A binder at this site on bacterial biotin carboxyl carrier protein, a component of acetyl-CoA carboxylase, had to satisfy several kinds of chemistry at once. A strand edge offered backbone hydrogen bonds, a helix and nearby loops exposed greasy side chains, and acidic residues lay scattered among them. The problem was to cover the nonpolar surface without leaving polar groups buried and unpaired.

Target sequence: MLWRKNMPEKKGLDMDILKEIIKIMKENDLSEICIEQGGLKIQVKQGYTQPTHAVYNVPIQTIPEKAHATAETQITEDSSVFISSPLVGTFYESPKPGEEPFVKVGDSVKTGQVICIIEAMKIMNEITADMDCEILEILVKNGQSVECEQPLFRVRPKA

Starting binder sequence: DLRIRLRFKEGRRRNRAIQKFERMFNEFFNDEKKRKKFQRFMYELRKKYGISKEDYRRLQRIPFRLYEALQ

Predicted starting complex, target first:
Amino acid sequence: MLWRKNMPEKKGLDMDILKEIIKIMKENDLSEICIEQGGLKIQVKQGYTQPTHAVYNVPIQTIPEKAHATAETQITEDSSVFISSPLVGTFYESPKPGEEPFVKVGDSVKTGQVICIIEAMKIMNEITADMDCEILEILVKNGQSVECEQPLFRVRPKA
Amino acid sequence: DLRIRLRFKEGRRRNRAIQKFERMFNEFFNDEKKRKKFQRFMYELRKKYGISKEDYRRLQRIPFRLYEALQ
Repeated sequence: MLWRKNMPEKKGLDMDILKEIIKIMKENDLSEICIEQGGLKIQVKQGYTQPTHAVYNVPIQTIPEKAHATAETQITEDSSVFISSPLVGTFYESPKPGEEPFVKVGDSVKTGQVICIIEAMKIMNEITADMDCEILEILVKNGQSVECEQPLFRVRPKA
Repeated sequence: DLRIRLRFKEGRRRNRAIQKFERMFNEFFNDEKKRKKFQRFMYELRKKYGISKEDYRRLQRIPFRLYEALQ
């Protein structure tokens, strides 16, 4: 059994990549993704047809059975709040390997102060504090992958 | 070298934030300066365009997952 439908020079376009692209399209209501690299063009299209019945709501099985809409939930016993990642990526505590972390537990930070980096798509994004606060806890480790809105720091706002 | 374009289904494209996301993604994805502009737009998406928390989360994953898959 072989899956060598790949062209000799384009082994980056195997079935696993195509499956991932299709999965992304389905999960995000995309009708088309077109990829161009080195003169090769790949176009994946869906949905010239009207949104027929069909789609038994695959994307909604994550329905919040608990009316999630109200489940906010950040119980802050001591008035602490979280600073969350604004994007998906990899968390770095310092500007470069081996350098001092931007912040440590117990540090006071000011609005606009850089507190970490989230790397995505090879771009280092400096994340800044949006309030004056004290770092109570760092919830992720250097090099850890994080999701959008995943808590990174627990902090105590300063009045 | 690598260029990726995407299009949402018609219903989603009625949202102004989605239209702008599509445009920004399609025109600026492969240029480093434009990628930085795109990421800044993503940071502001929720605050300035009023999209839902869930839509914001979904939109953030698209460029990341596509970029990783094609690396």

Every structure here was computed, and every change in binding was a prediction rather than a measurement.

In the starting model, binder residues 3 to 7 formed a strand paired with target residues 31 to 36. The binder's third helix lay against target M121 and I123, while its fourth reached from the loops around target P86 and C148 to the helix carrying I24. Each mutant was made from the incumbent, the best design up to that point, and compared with it. All edited positions are the binder's.

The first mutant combined R to L at position 3, R to H at position 7, K to Y at position 9 and L to Y at position 66. It was far less likely to bind, by the model. R3, R7 and K9 had made backbone hydrogen bonds along the target from E36 to D29, and L66 had rested on target I24. No reliable pose emerged, so the damage could not be traced to any one edit.

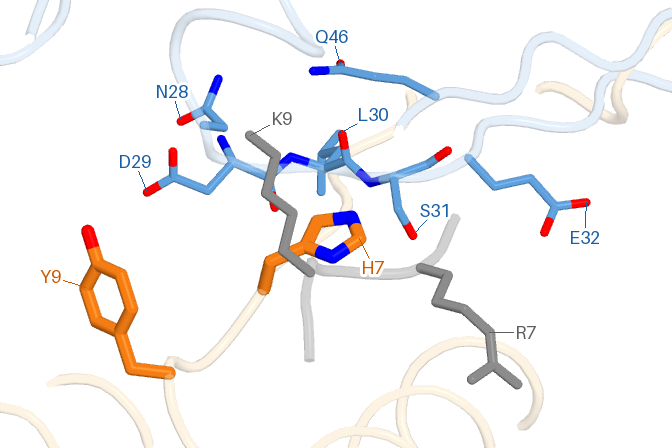
K to Y at position 9 and R to H at position 7, laid onto the earlier pose near target D29, S31 and E32, with old side chains gray, new ones orange and target residues blue. Dashes in these pictures mark polar contacts in a single prediction; the text counts only contacts that most of the models share.

R to L at position 35, R to M at position 58 and R to V at position 65 were together predicted to destabilize the complex. R35 had touched target I123, R58 had hydrogen-bonded to the backbone of target E27, and R65 had formed salt bridges with target E20 and E27. Removing positive charge beside an acidic helix may have been costly, but the mutant's placement was too uncertain to tell.

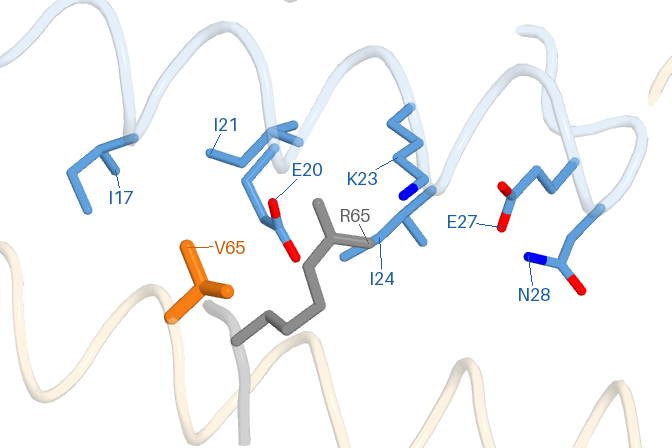
R to V at position 65, with target E20, K23, I24 and E27.

Y to W at position 67 left predicted binding about the same. Tryptophan lay against target M121 as tyrosine had, while binder P63 lost touch with M121 and binder R12 stopped packing against target D29. The larger ring seemed to be tolerated without adding anything, and the starting design remained the incumbent.

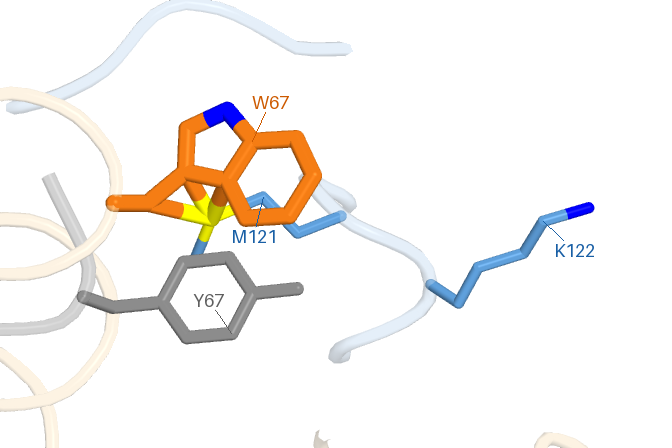
Y to W at position 67, beside target M121 and K122.

K to R at position 53 made no appreciable difference in the model. The lysine in the fourth helix had leaned on target E149, and arginine kept that contact and added a salt bridge. An exposed ion pair competes with water, which may explain the lack of gain. The edit was not kept.

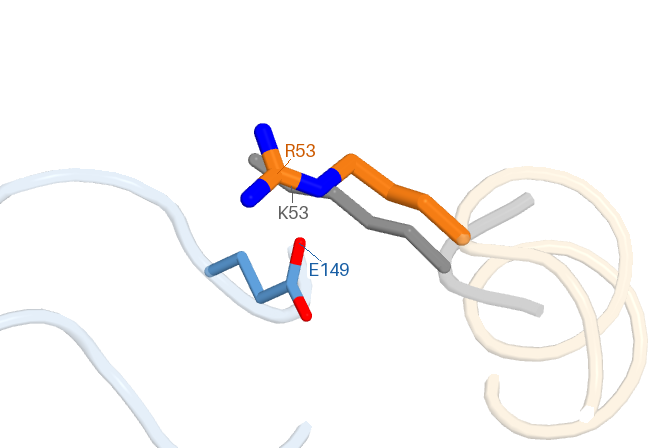
K to R at position 53, beside target E149.

Y to I at position 56 was predicted to destabilize the complex severely. Y56 had hydrogen-bonded to the backbone of target P86 while lying against target C148. Isoleucine is shorter and has no hydroxyl, so it probably could not do both jobs, although the model gave no dependable pose to confirm this.

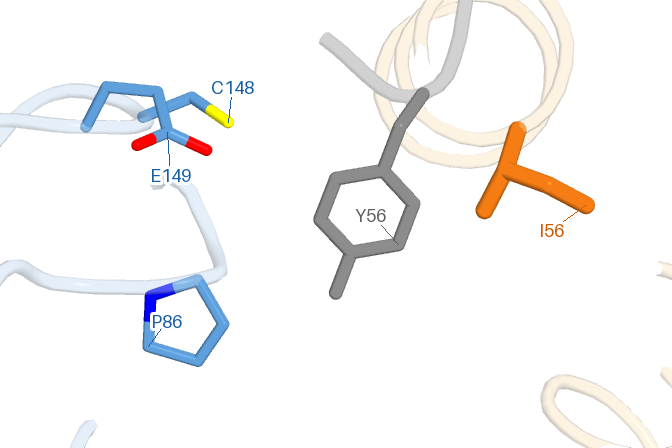
Y to I at position 56, with target P86, C148 and E149.

With L to Y at position 6, the design became much less likely to bind, by the model. L6 had projected from the binder's strand onto target L30. The mutant could not be placed with confidence, but a plausible reading was that a bulky ring with a polar tip did not fit this nonpolar space beside the paired strands.

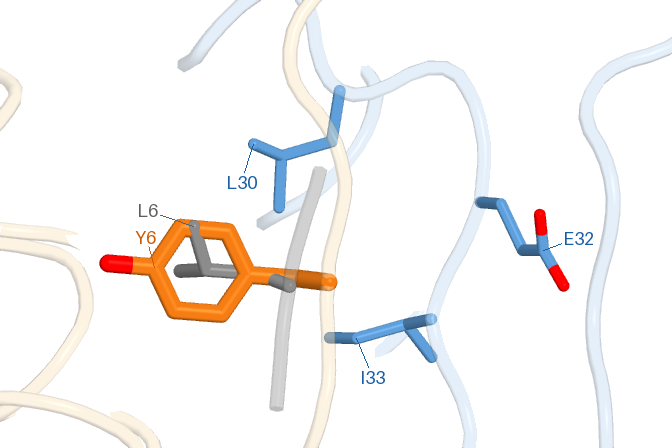
L to Y at position 6, with target L30, E32 and I33.

The next mutant carried D to S at position 1, Q to N at position 39 and Q to N at position 60, and it was predicted to stabilize the complex. Position 1 only grazed the target before and after. In the third helix, Q39 had touched target M121 and I123, whereas N39 hydrogen-bonded to target N125. In the fourth, Q60 had touched target L87, whereas N60 bonded to the backbone of target V88 and lay against C148. The shorter amides seemed better placed to find polar partners, though neither was tested alone. This mutant became the incumbent.

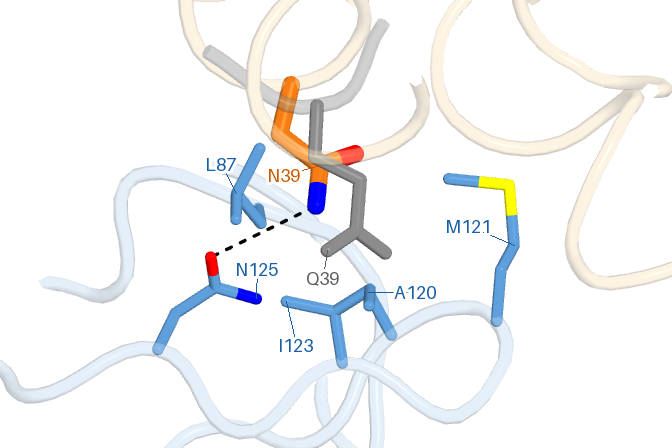
Q to N at position 39, with target L87, M121, I123 and N125.

R to E at position 5, K to S at position 9, F to M at position 38 and R to L at position 65 sharply lowered the modelled likelihood of binding. R5 and K9 had held target C34 and D29 through the backbone, F38 had made no lasting target contact, and R65 had paired with target E20 and E27. The set made the binder more negative against an acidic surface, a possible cause that could not be checked without a credible pose.

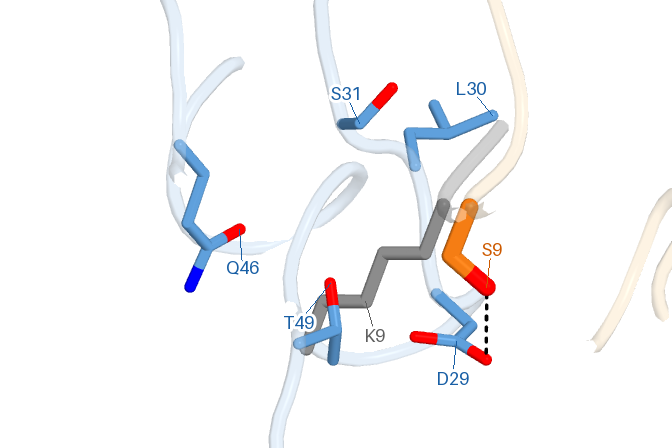
K to S at position 9, with target D29, L30 and S31.

Another mutant joined R to N at position 3, R to Y at position 58, P to I at position 63 and F to L at position 64. The model rated it far less likely to bind. R3 had paired with target E36 and R58 had been marginal, while P63 and F64 had covered target M121 and V88. Reshaping that nonpolar pair may have spoiled the fit, but no clear binding geometry was found.

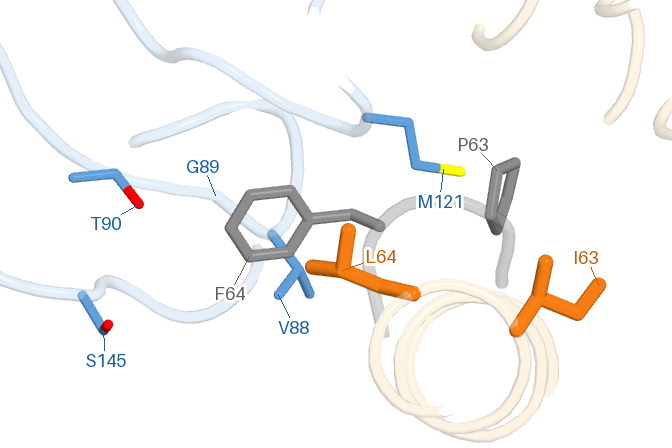
F to L at position 64 and P to I at position 63, with target V88, G89 and M121.

Y to M at position 43 made the design more likely to bind, by the model. The tyrosine in the third helix had merely brushed target P86, whereas methionine settled onto both P86 and L87. Binder N39 also gained a hydrogen bond to the backbone of target A120, although binder I4, L6 and A69 lost contacts with target I35, I33 and E20, respectively. A flexible nonpolar chain probably followed this loop better than a rigid ring. The edit was carried forward.

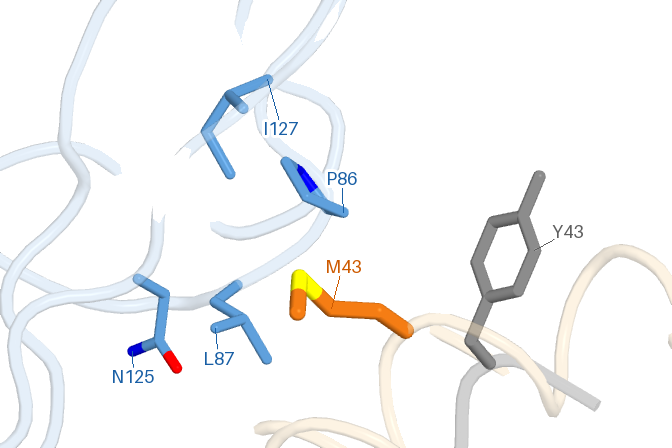
Y to M at position 43, with target P86, L87, N125 and I127.

Y to N at position 67 was predicted to destabilize the complex. Tyrosine had covered target M121 and K122, but asparagine held no consistent contact, and the return of binder A69 to target E20 did not compensate. Given that tryptophan had been tolerated, the position appeared to need a broad side chain.

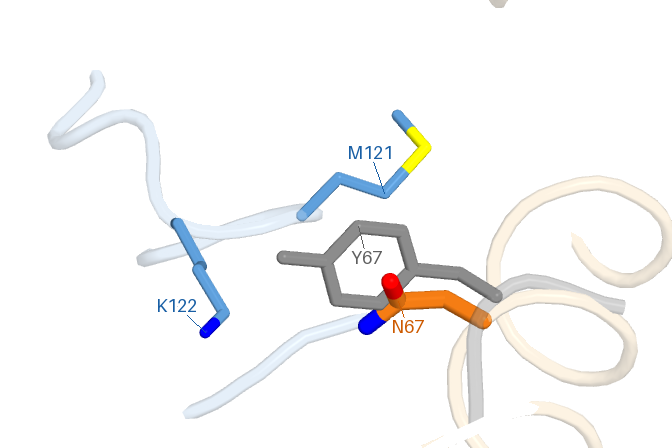
Y to N at position 67, beside target M121 and K122.

S to Q at position 1, R to N at position 3 and F to L at position 29 together made binding less likely in the model. Position 1 stayed peripheral. N3 kept the backbone bond to target E36 but lost the arginine's salt bridge to it, and L29 in the second helix no longer reached target M121. Either loss could have accounted for the result.

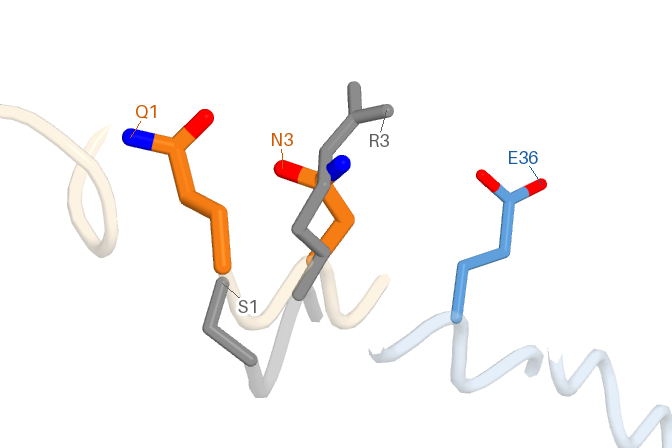
R to N at position 3 and S to Q at position 1, near target E36.

A large predicted destabilization followed R to M at position 5, E to P at position 54 and F to S at position 64. R5 had paired with target C34, E54 had made no regular target contact, and F64 had covered target V88. Proline may have disturbed the fourth helix, and serine would offer valine little nonpolar surface. With no trustworthy pose, both ideas remained conjecture.

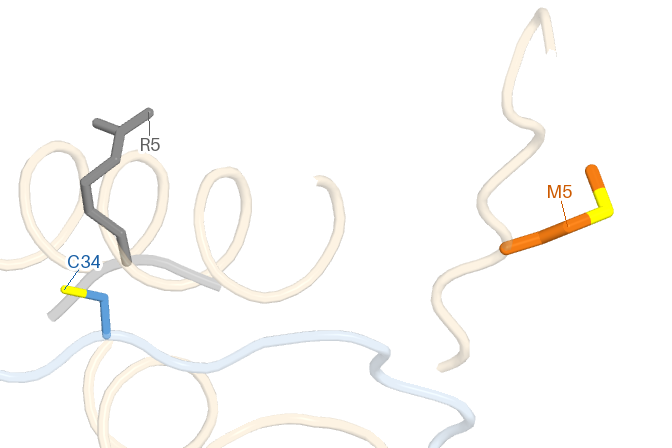
R to M at position 5, laid onto the earlier pose beside target C34.

R to Y at position 5 with M to Q at position 42 was predicted to stabilize the complex. Y5 preserved the backbone bond to target C34 and added packing against E32 and C34, as aromatic rings often do across paired strands. Q42 rested on target L87, which methionine had hardly reached. Binder L2, L6 and R58 gained contacts with target I35, I33 and N28, respectively, while binder R12 and R46 lost salt bridges to target D29 and E149. The added packing seemed to outweigh those losses, and both edits passed into the incumbent.

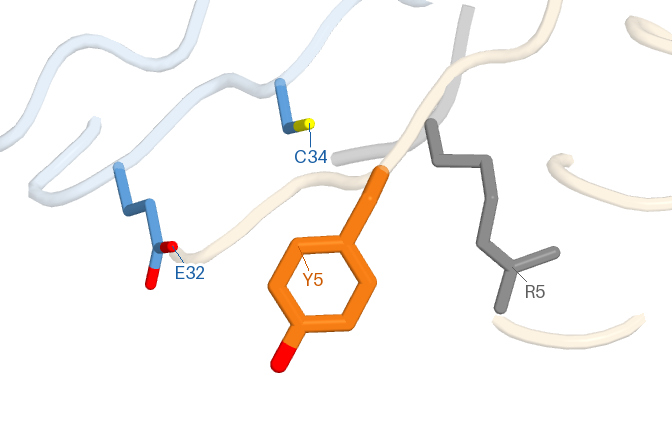
R to Y at position 5, with target E32 and C34.

The mutant with R to K at position 7, N to V at position 39 and M to E at position 43 was much less likely to bind, by the model. R7 had paired with target S31 and E32, N39 had bonded to the backbone of target A120, and M43 had lain across target P86, L87 and N125. Valine lacks an amide, and glutamate would put charge on a largely nonpolar patch. Either could have hurt, but the pose was unresolved.

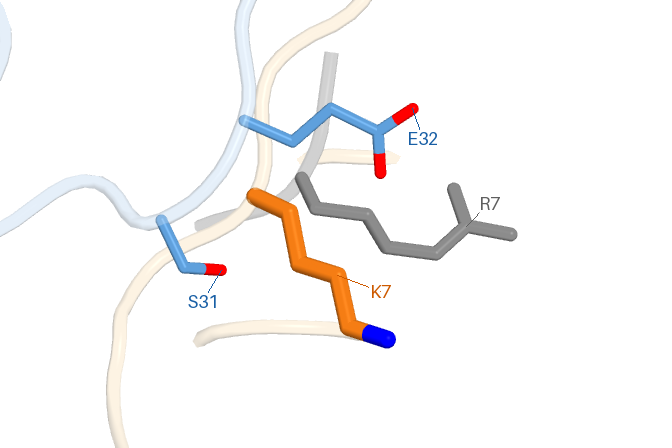
R to K at position 7, with target S31 and E32.

Y to V at position 67 was predicted to destabilize the complex greatly. No convincing pose remained to compare with tyrosine's coverage of target M121 and K122. Alongside the tryptophan and asparagine results, this suggested that nonpolar character was not enough, and that the position needed the reach of a large aromatic ring.

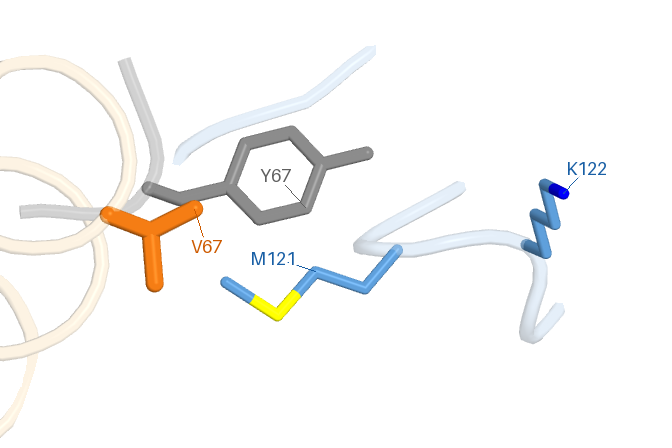
Y to V at position 67, beside target M121 and K122.

Combining R to Y at position 3, R to H at position 57, R to E at position 61 and I to N at position 62 left the design far less likely to bind, by the model. R3 had paired with target E36, and R57 had touched target C148 and E149. R61 had bonded to target N28 and E147, while I62 had nestled among target I24, N28 and L30. Charge repulsion at 61 and a buried amide at 62 were both plausible liabilities, though the model could not settle on a pose.

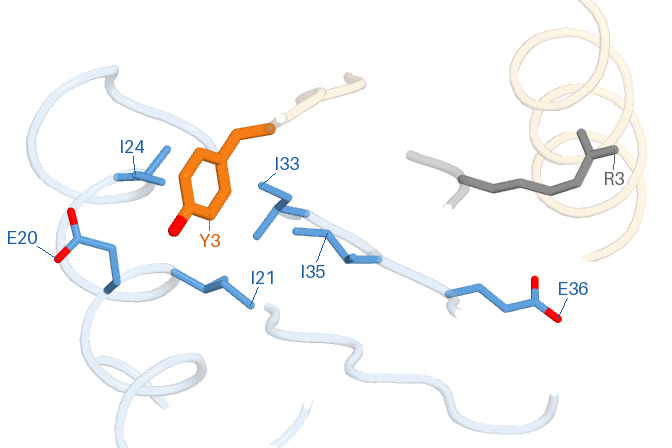
R to Y at position 3, laid onto the earlier pose with target I33, I35 and E36.

L to Q at position 2, F to L at position 28 and F to R at position 64 also brought a steep predicted destabilization. L2 had touched target I35 and Q37, F28 had met target M121, and F64 had covered target V88. Each edit shrank a nonpolar side chain or made it polar, and the uncertain placement left their shares of the loss unknown.

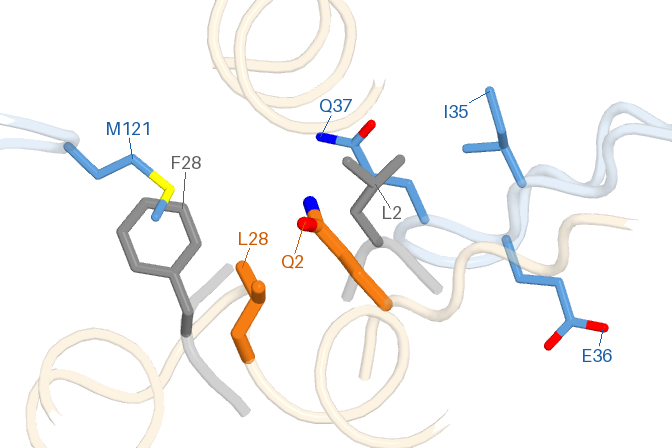
L to Q at position 2 and F to L at position 28, with target I35, Q37 and M121.

K to P at position 9, R to P at position 46, K to R at position 53 and L to F at position 70 together made the design more likely to bind, by the model. L70 had touched only target I17, whereas F70 spread across G12, L13, I17, I21 and I35. P9 gave up the backbone bond to target D29 but stayed against D29 and S31. Position 46 lost its faint contact with target E149, which now formed salt bridges with binder R53 and R57. Binder R12 regained target D29 and binder E32 met target I123, while binder L2, L6 and R35 lost some packing. Filling the greasy patch with F70 was an attractive explanation, especially as R53 alone had earlier been neutral, but no mutant isolated it. All of these edits were kept.

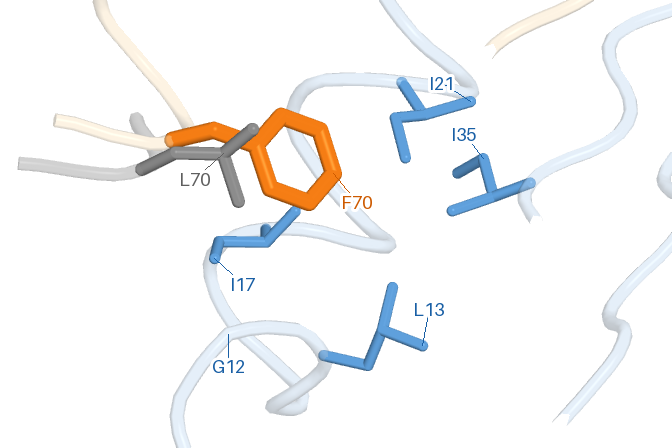
L to F at position 70, with target G12, L13, I17, I21 and I35.

That mutant was the best design overall, and by the model it was far more likely to bind than the start, with a confidently predicted interface. It carried S1, Y5, P9, N39, Q42, M43, P46, R53, N60 and F70.

Final binder sequence: SLRIYLRFPEGRRRNRAIQKFERMFNEFFNDEKKRKKFNRFQMELPKKYGISREDYRRLNRIPFRLYEAFQ

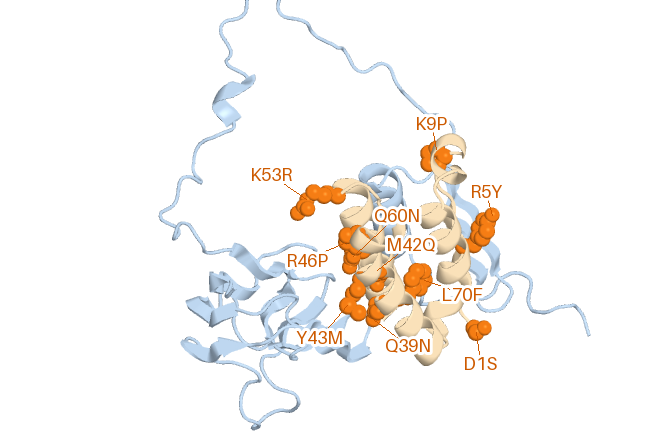
The whole final complex, with the target pale blue, the binder pale orange and side chains that differ from the start as orange spheres.

The predictions favored a binder that paired a strand with target S31 to E36 and fitted nonpolar side chains onto the surfaces around it. Single edits gave the clearest guidance: leucine rather than tyrosine at position 6 against target L30, flexible methionine at 43 over target P86 and L87, tyrosine at 56 to bond with the backbone of target P86, and a large aromatic at 67 over target M121.

With less certainty, because the edits came in groups, the predictions also favored short amides at 39 and 60, tyrosine at 5 across the strand pair, and phenylalanine at 70 among the target's isoleucines. Every mutant that replaced binder F64 over target V88, or removed binder R65 beside the acidic helix, fared worse, though always with other edits present. An added salt bridge to target E149 did little by itself. The changes to avoid, by the model, were extra bulk at position 6, smaller side chains at 56 and 67 and, more tentatively, charged or polar groups on the nonpolar contacts at 43, 62 and 64.